Biochemist: What surface of the target does this antibody Fv cover?

Structural biologist: The target is an archaeal nucleoside triphosphate pyrophosphatase. The light chain covers a largely hydrophobic patch between helices, and the heavy chain lies over polar, acidic ground beside it. All structures and outcomes here, whether gains, losses or ties, are computational predictions, not measurements.

Biochemist: The target sequence is: MQVWLASASERRAQLLKEFGFQVKAEALHEHQEIRKCGFTVSQMVKSICTSKVDSAIKEWPSTFDGIAIVADTLVQDPDDAHLALGQPEDEYSAVAVLSRLSGRRHAVWSATALISKTIIEGDGEELLISPGWYAKIWLERALVEIEDLGAHALDDLVSSGSWRGKAGGYDMAGAISEYSQLVDGNEMVVLGLATGAIQTLYEITGVNPSE

The starting Fv is: VH: DVQLQESGPSLVKPSQTLSLTCSVTGDLDHGFGLSWIRKFPGNRLEYMGYVSRRQSTYYNPSLKSRISITRDTSKNQYYLDLNSVTTEDTATYYCANKRMQYWGQGTLVTVSA VL: DIVLTQSPATLSVTPGNSVSLSCRASQSLGLDIHWYQQKSHESPRLLIKYLIMLESGIPSRFRGRGRGTRFRLSINSVETEDFGMYFCQQNLNLNYTFGGGTKLEIK

Structure prediction before any mutation:
């Protein structure tokens, strides 16, 4: 079964390939990220991921008869459950975000949805979408601690460029690994995928070592 | 590549402290630190605990009163101390990275009078 | 503690045949189950992480599967180098535990 990863995330593509899925990674072209006032970070990430389901259906390749994956990951501010620390736009923003996480614990939220033209069996939340389409979504949390970053560590992290395109300005598998620790939850959530979705995808696609 | 090697005494007397060193060559996965695992006669494996690069520790509750795992950053070495040993602590002791992808060769420690 | 029960304790197989080793958990693990091989006089070797993810350098004849509390390691077309002990391990929480092992031996 073919799997379309509708994401620009190299880390998500790499994770899915390591699981043995045959993945075609092709980012969504027509997606507008809209954040609503008053949402918690967990509500934001679920809402954004749900809107990506709609975009994936609109961009669905006419000959594709497989399953699509959309995902979103947000880093929650250590002090404010309504503040998401986004992808830094430049080095100044990267310094600011990493300084805010320094010496603190913060939540990371990942939402992952599976989309198909056939019924999806699993424990995810069923999404009400266009007739003839089936989707399930998983929302999962991890808790990450970053040690106090000195000026040298902060400079190294920023100059490495590892913050580019990463929520919260970091990739846990990258340069920040020396300064970070997973305190609770699963590392796949921090890397960008909900584990329930991966388990369901394994069961649907028949990535089954016994055959 | 990462190489791990255990060193220390092969014989320890009951009631003494078992002390082992894990020497690390190459780069560990820095996010998670180093673990100690032991294998008893009869092939039972027991996870003993870990220490992170930041000196955060986890200890198996069955060992918590007797175990200490520490790190010496200047020598890239990690230590296991197990106090008040008995003959039931006779095992092969391994160090491994926290994800247990890279293991040392193991060292047999016998606790005997 | 999360108890992992492996069966059978010993499994005899002729090279070229396929086998399936069982691991049962006392609670649901999701993806948080891993498989190790240990040959005589060697250290444990990680084969499969997170239920199905094959560790680098491990032959594709090894495969993990399962759901909930029931898990299996399959070896398609067993080779002579595959004989030894196999352990499942859980990391659902920090109190990691191992199964009692299955010895795979030549029939």
């Amino acid at each position: 079964m073919q799997v379309w990863l509708a994401s620009a995330s190299e880390r998500r593509a790499q994770l899915l390939k390591e699981f043995g899925f045959q993945v075609k990674a092709e980012a969504l072209h027509e997606h507008q990220e809209i954040r609503k006032c008053g949402f918690t970070v967990s509500q934001m990430v679920k809402s954004i991921c749900t809107s990506k389901v709609d975009s994936a259906i609109k961009e669905w390749p006419s000959t594709f008869d497989g399953i699509a994956i959309v995902a979103d990951t947000l880093v929650q501010d250590p002090d404010d459950a309504h503040l998401a620390l986004g992808q830094p736009e430049d080095e100044y923003s990267a310094v600011a975000v990493l300084s805010r996480l320094s010496g603190r614990r913060h939540a990371v939220w990942s939402a992952t949805a599976l989309i198909s033209k056939t019924i999806i069996e699993g424990d995810g939340e069923e999404l009400l979408i266009s007739p003839g389409w089936y989707a399930k979504i998983w929302l999962e949390r991890a808790l990450v601690e970053i040690e106090d970053l000195g000026a040298h560590a902060l400079d190294d992290l920023v100059s490495s460029g590892s913050w580019r395109g990463k929520a919260g300005g970091y990739d846990m598998a990258g340069a920040i690994s020396e300064y970070s620790q997973l305190v609770d939850g699963n590392e796949m959530v921090v890397l960008g995928l909900a584990t329930g979705a991966i388990q369901t995808l394994y069961e649907i696609t028949g990535v089954n070592p016994s055959e | 590549d990462v190489q791990l090697q255990e060193s220390g005494p092969s014989l320890v007397k009951p009631s003494q402290t078992l002390s082992l060193t894990c020497s690390v060559t190459g780069d560990l996965d820095h996010g998670f630190g180093l673990s100690w695992i032991r294998k008893f006669p009869g092939n039972r494996l027991e996870y003993m605990g870990y220490v992170s690069r930041r000196q955060s520790t986890y200890y198996n509750p069955s060992l918590k009163s007797r175990i200490s795992i520490t790190r010496d950053t200047s020598k890239n070495q990690y230590y296991l101390d197990l106090n008040s040993v008995t003959t039931e602590d006779t095992a092969t002791y391994y160090c491994a990275n926290k994800r247990m992808q890279y293991w040392g060769q193991g060292t047999l420690v016998t606790v005997s009078a | 503690d999360i108890v992992l029960t492996q069966s059978p304790a010993t499994l005899s197989v002729t090279p070229g045949n396929s086998v399936s080793l069982s691991c049962r958990a006392s609670q649901s693990l999701g993806l948080d189950i891993h498989w190790y091989q240990q040959k005589s006089h060697e250290s444990p070797r990680l084969l499969i992480k997170y239920l199905i993810m094959l560790e680098s350098g491990i032959p594709s004849r090894f495969r993990g599967r399962g759901r909930g509390t029931r898990f299996r390691l399959s070896i398609n077309s067993v080779e002579t180098e595959d004989f030894g002990m196999y352990f499942c391990q859980q990391n659902l929480n920090l109190n990691y535990t191992f199964g009692g092992g299955t010895k795979l031996e030549i029939k």

Numbering runs sequentially along each chain; H: and L: mark heavy and light, and unprefixed residues are the target's. What about L:I52→V?

Structural biologist: L:I52 rests against F19 and Y202. The swap is expected to hurt. The model cannot place this design reliably; valine may be too short to bridge those rings.

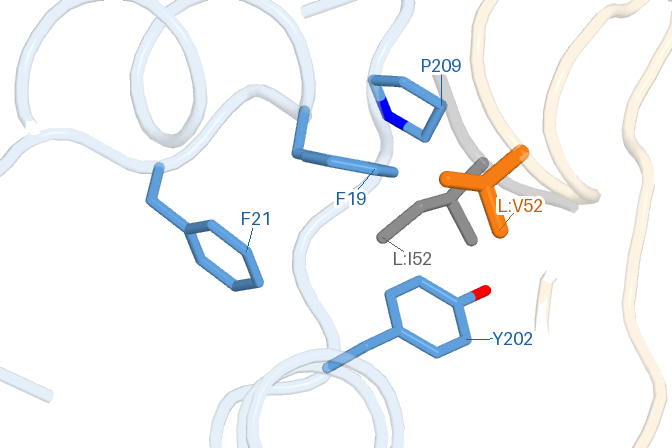
L:I52→V near F19 and Y202, with the old side chain gray, the new one orange and target residues blue. In every panel, a dashed line is a polar contact in that particular model; only those that persist from model to model count as bonds in the text.

Biochemist: And H:Y50→K, H:S56→I, L:L31→K and L:I52→L together?

Structural biologist: H:Y50 hydrogen-bonds to Q181, which H:S56 grazes. L:L31 nestles among F19, M188, T195, I198 and Q199, beside L:I52. Predicted affinity is lower, and the pose is uncertain. Burying lysine in that greasy site could be costly, but no swap is isolated.

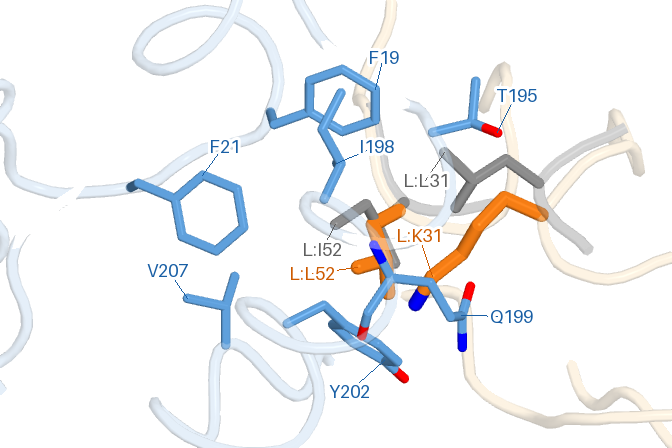
L:L31→K and L:I52→L laid onto the parent pose, near F19, I198 and Y202.

Biochemist: What does L:L51→G do?

Structural biologist: L:L51 leans on Y202. Glycine is computed to be unfavorable, with no dependable pose. It probably sacrifices packing and loosens the loop.

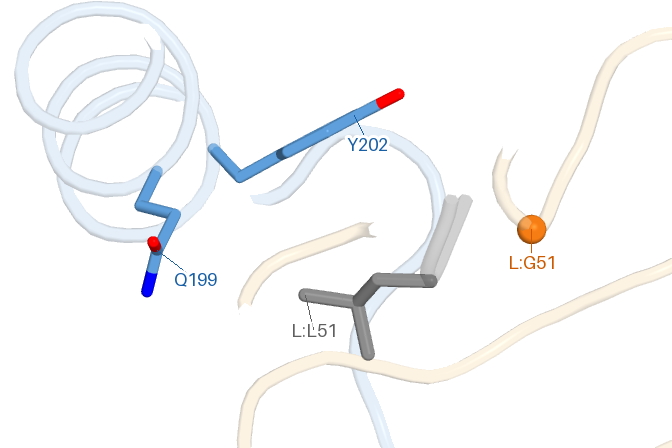
L:L51→G beside Q199 and Y202.

Biochemist: How about H:F32→K?

Structural biologist: H:F32 has no lasting target contact. This swap is expected to help, and it enters the parent sequence. Lysine hydrogen-bonds to the backbone of S177 and S180, probably reaching carbonyls that phenylalanine cannot satisfy. Elsewhere, L:L51 meets Q199 and L:R63 bonds to Y202.

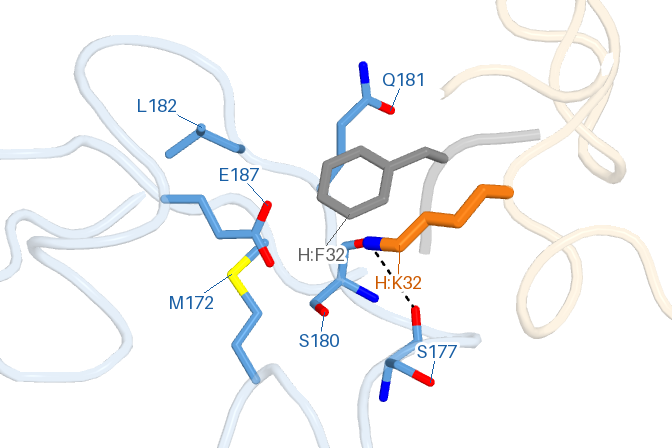
H:F32→K near S177 and S180.

Biochemist: Take H:H30→A, H:R54→N, L:I52→L and L:N91→S.

Structural biologist: H:H30 brushes S177 and E178, H:R54 lies against E147, L:I52 touches its aromatic pair, and L:N91 makes no stable contact. Predicted affinity is about the same, so the parent sequence stays. The pose shifts: H:N54 bonds to E145 while some light-chain contacts with Q199 and Y202 disappear, perhaps an even trade.

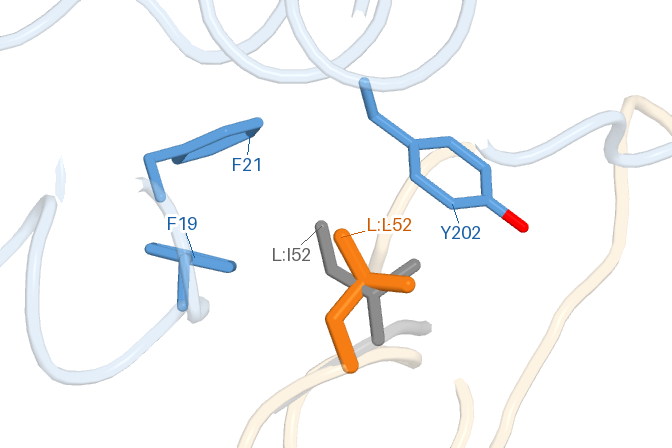
L:I52→L near F19, F21 and Y202.

Biochemist: And L:I52→L alone?

Structural biologist: L:I52 sits against F19 and Y202. The swap is computed to be neutral, and it is not kept. Leucine touches the same rings, presumably because it offers equal hydrophobic bulk.

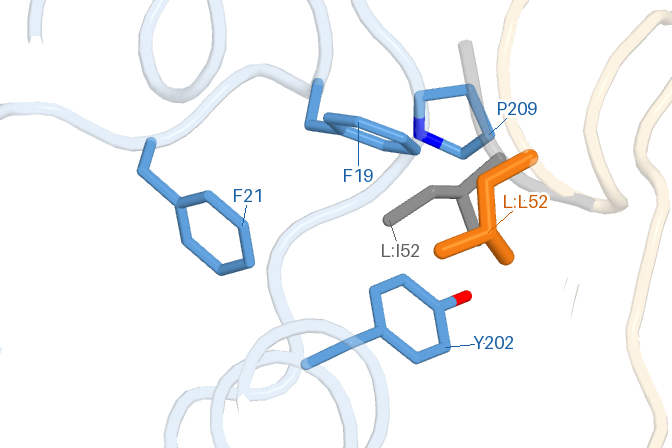
L:I52→L near F19, Y202 and P209.

Biochemist: What of H:H30→S, H:R54→N, H:Q101→E and L:L51→A?

Structural biologist: H:H30 skims S177 and E178, H:R54 meets E147, H:Q101 has no regular partner, and L:L51 touches Q199. The set is expected to hurt badly, and no reliable pose emerges. Shortening L:L51 may contribute, as glycine there suggests, but the blame cannot be assigned.

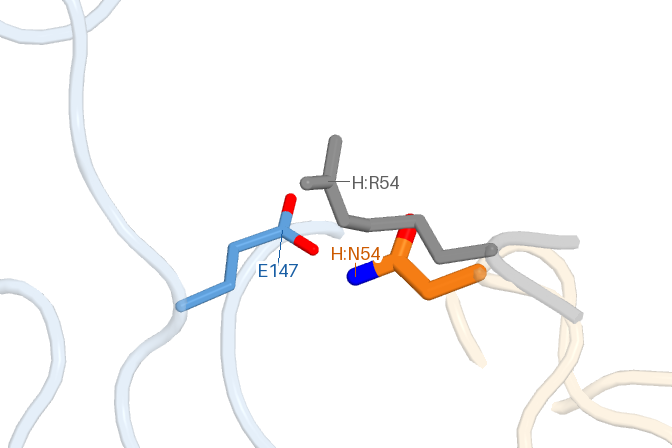
H:R54→N laid onto the parent pose, beside E147.

Biochemist: Suppose we take L:L31→G.

Structural biologist: That leucine sits among F19, T195, I198 and Q199. Predicted affinity is much lower. The placement becomes uncertain, likely because glycine leaves a hydrophobic hollow empty.

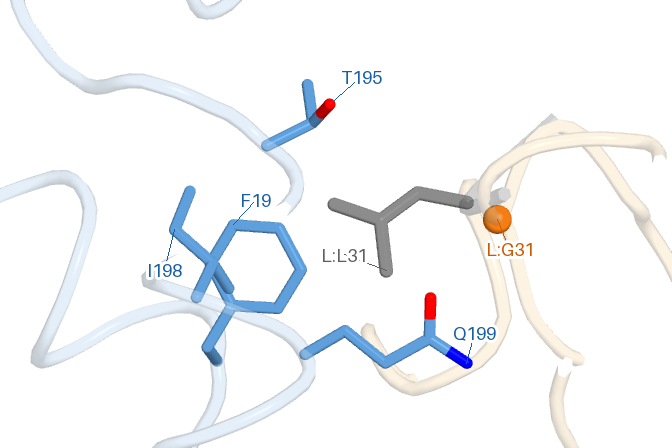
L:L31→G laid onto the parent pose, among F19, T195, I198 and Q199.

Biochemist: And next door, L:G30→D?

Structural biologist: L:G30 only just reaches Q199. Aspartate is computed to be unfavorable, without a trustworthy pose. It may crowd the site or strain the loop; the contacts do not settle which.

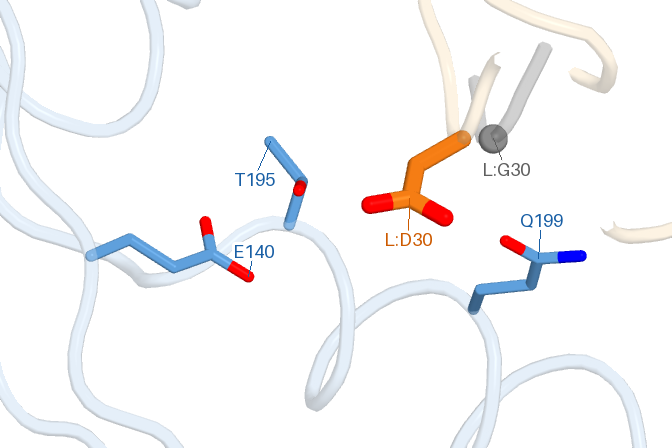
L:G30→D near E140, T195 and Q199.

Biochemist: What happens with H:R53→P?

Structural biologist: H:R53 starts out paired with E178, but has no persistent contact in the current parent sequence. Proline is expected to help and is carried forward. Its ring settles against E178 and may also stiffen the loop.

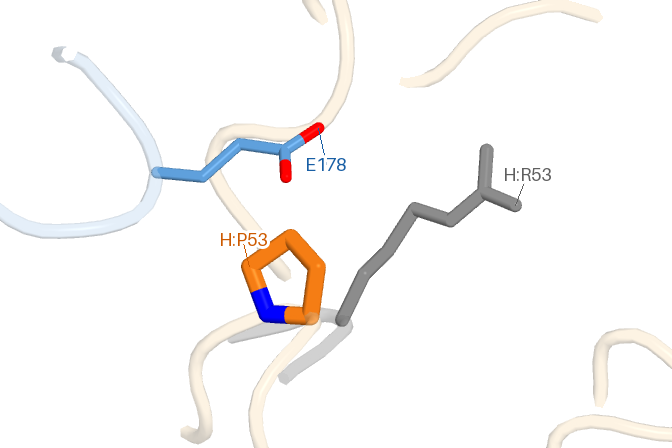
H:R53→P beside E178, with the old binder laid onto the new pose.

Biochemist: How does L:L31→S fare?

Structural biologist: The leucine contacts F19, T195 and I198. Serine is computed to be strongly unfavorable, leaving the pose unresolved. A small polar group seems a poor filler for this hollow.

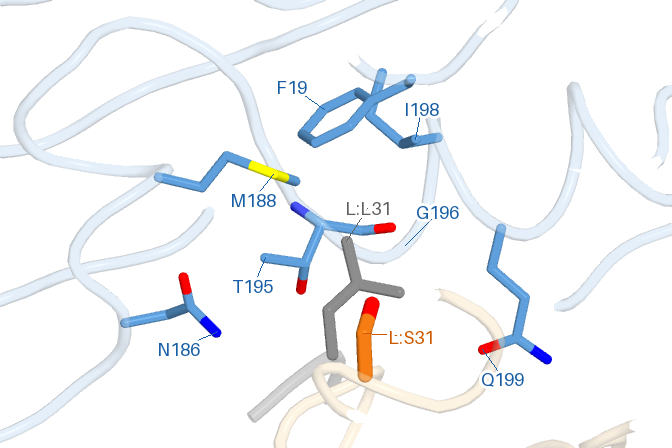
L:L31→S among F19, T195 and I198.

Biochemist: And L:L92→S?

Structural biologist: L:L92 lies against G185, and their backbones hydrogen-bond. Predicted affinity is lower. Serine keeps the bond but loses the packing, which probably accounts for the drop in this setting.

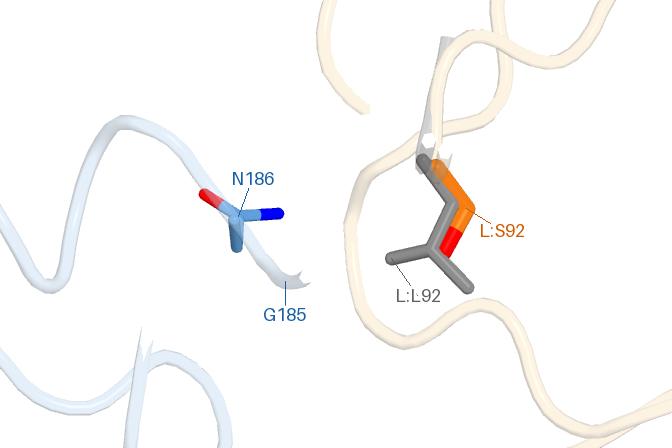
L:L92→S beside G185 and N186.

Biochemist: Consider H:K32→I, L:G30→L, L:L31→Y and L:L92→Q.

Structural biologist: H:K32 rests on S177, and L:G30 grazes N186, T195 and Q199. L:L31 fills its hollow, and L:L92 holds G185. Together the swaps are expected to hurt severely, and the model finds no convincing placement. Added bulk might overfill the light-chain site, though any of them could be responsible.

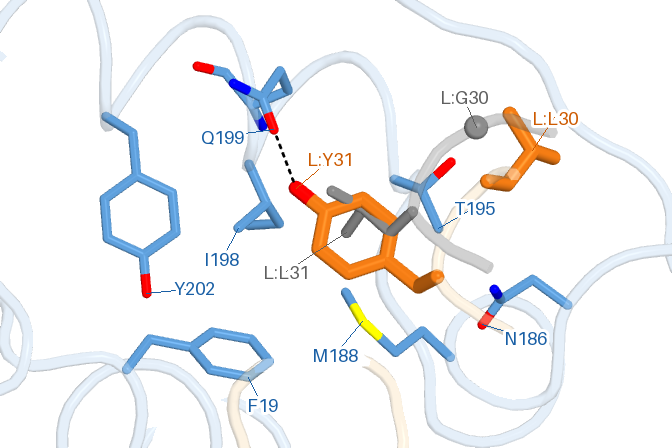
L:L31→Y and L:G30→L near F19, T195 and Q199.

Biochemist: What about H:R54→N, H:Y58→R, L:I52→L and L:L92→S?

Structural biologist: H:R54 now forms a salt bridge with E178 and bonds to Y179, while H:Y58 has no steady partner. L:I52 touches F19 and Y202, and L:L92 meets G185. Predicted affinity is much higher, and all four swaps join the parent sequence.

H:R58 forms a salt bridge with E145 and lies along Q181. H:N54 bonds to the L149 backbone and rests on Y179, while H:G33 and H:Y50 take up hydrogen bonds to E178. L:L52 keeps the aromatic contacts, and L:S92 bonds to the G185 backbone. The heavy chain plausibly fits the acidic surface better, but no swap earns sole credit. Indeed, on their own, L:I52→L is computed to be neutral and L:L92→S unfavorable.

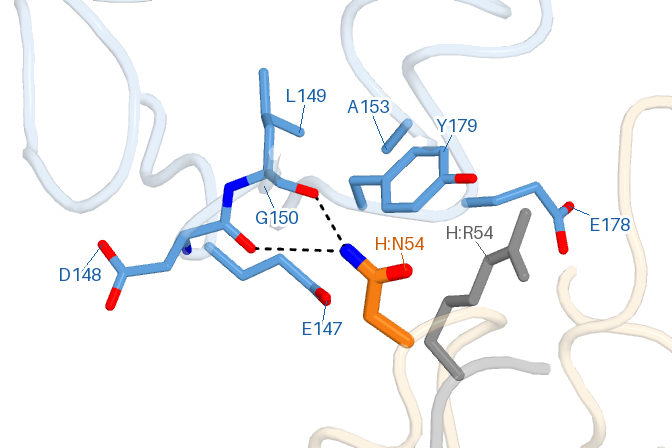
H:R54→N near L149, E178 and Y179.

Biochemist: What does L:D32→H do?

Structural biologist: L:D32 touches N186 and bonds to the E187 backbone. Histidine is computed to be highly unfavorable. It keeps those contacts and adds L182 and E187 packing, but L:L31 loses M188 and L:S92 loses its G185 bond. The larger ring may displace its neighbors.

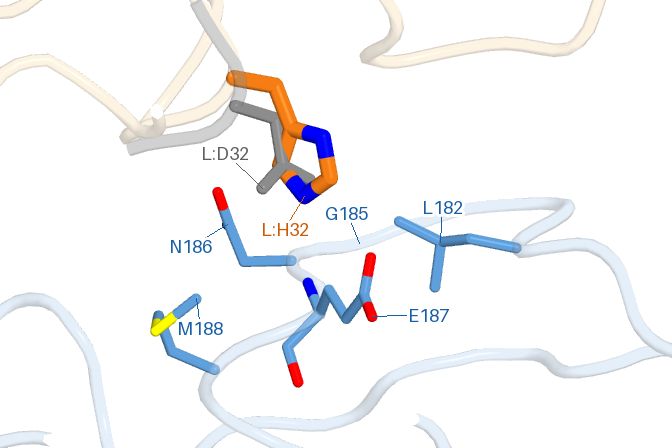
L:D32→H near L182, N186 and E187.

Biochemist: And L:Y96→P?

Structural biologist: L:Y96 hydrogen-bonds to Q181. Predicted affinity is essentially unchanged, and the parent sequence stands. Proline makes no lasting contact, and L:L31 and L:D32 shed some of theirs. The contacts do not explain the tolerance.

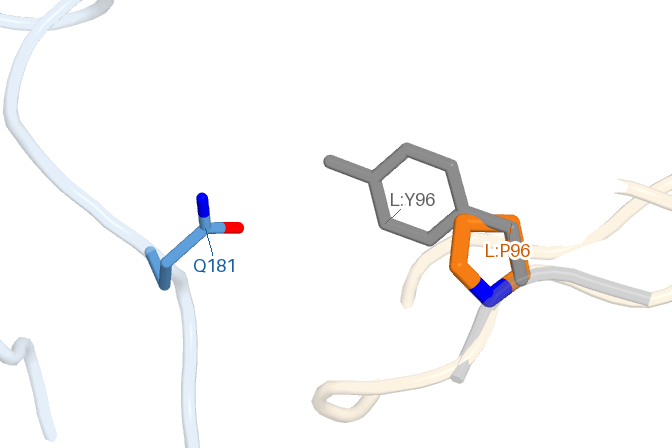
L:Y96→P beside Q181.

Biochemist: How about H:R58→N, L:L29→G, L:L54→E and L:L94→V?

Structural biologist: H:R58 engages E145 and Q181, L:L29 brushes N186, L:L54 skims S210, and L:L94 covers Q181 and V183. This design is expected to hurt greatly. The E145 salt bridge vanishes, valine misses V183, and L:L31 loses F19 and M188. Those losses probably outweigh some new light-chain contacts, though the swaps cannot be separated.

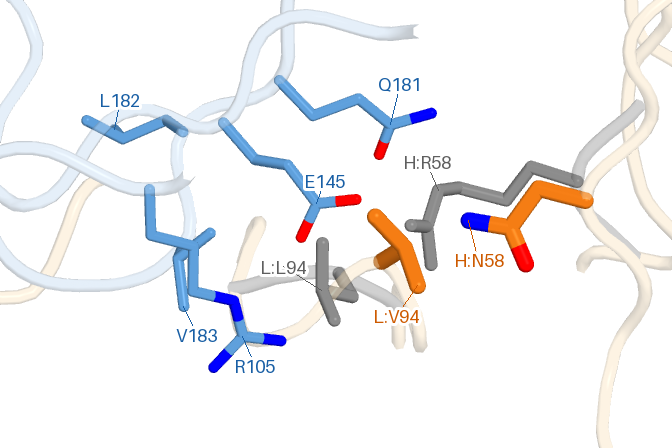
L:L94→V and H:R58→N near E145, Q181 and V183.

Biochemist: Which design comes out best overall?

Structural biologist: The one carrying H:F32→K, H:R53→P, H:R54→N, H:Y58→R, L:I52→L and L:L92→S. Its predicted affinity is much higher than at the start, and its interface is confidently modelled.

Its sequence is: VH: DVQLQESGPSLVKPSQTLSLTCSVTGDLDHGKGLSWIRKFPGNRLEYMGYVSPNQSTRYNPSLKSRISITRDTSKNQYYLDLNSVTTEDTATYYCANKRMQYWGQGTLVTVSA VL: DIVLTQSPATLSVTPGNSVSLSCRASQSLGLDIHWYQQKSHESPRLLIKYLLMLESGIPSRFRGRGRGTRFRLSINSVETEDFGMYFCQQNSNLNYTFGGGTKLEIK

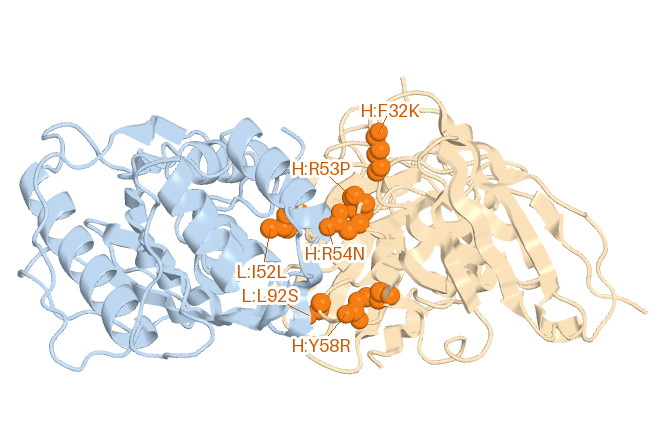
The final complex, with the target pale blue, the binder pale orange and side chains that differ from the start as orange spheres.

Biochemist: So what does this target want from a binder?

Structural biologist: On the helical patch, the predictions favor leucine at L:31, leucine or isoleucine at L:52 against F19 and Y202, and retaining L:L51. Nearby they prefer glycine at L:30 and aspartate over histidine at L:32.

On the acidic side they favor lysine at H:32 and proline at H:53, plus, as part of a combination, asparagine at H:54 and arginine at H:58 facing E145. H:R99 and L:R67 supply further modelled salt bridges, to E187 and E203, though neither is varied. The predictions argue against shrinking the hydrophobic anchors, making L:31 polar, or enlarging its neighbors.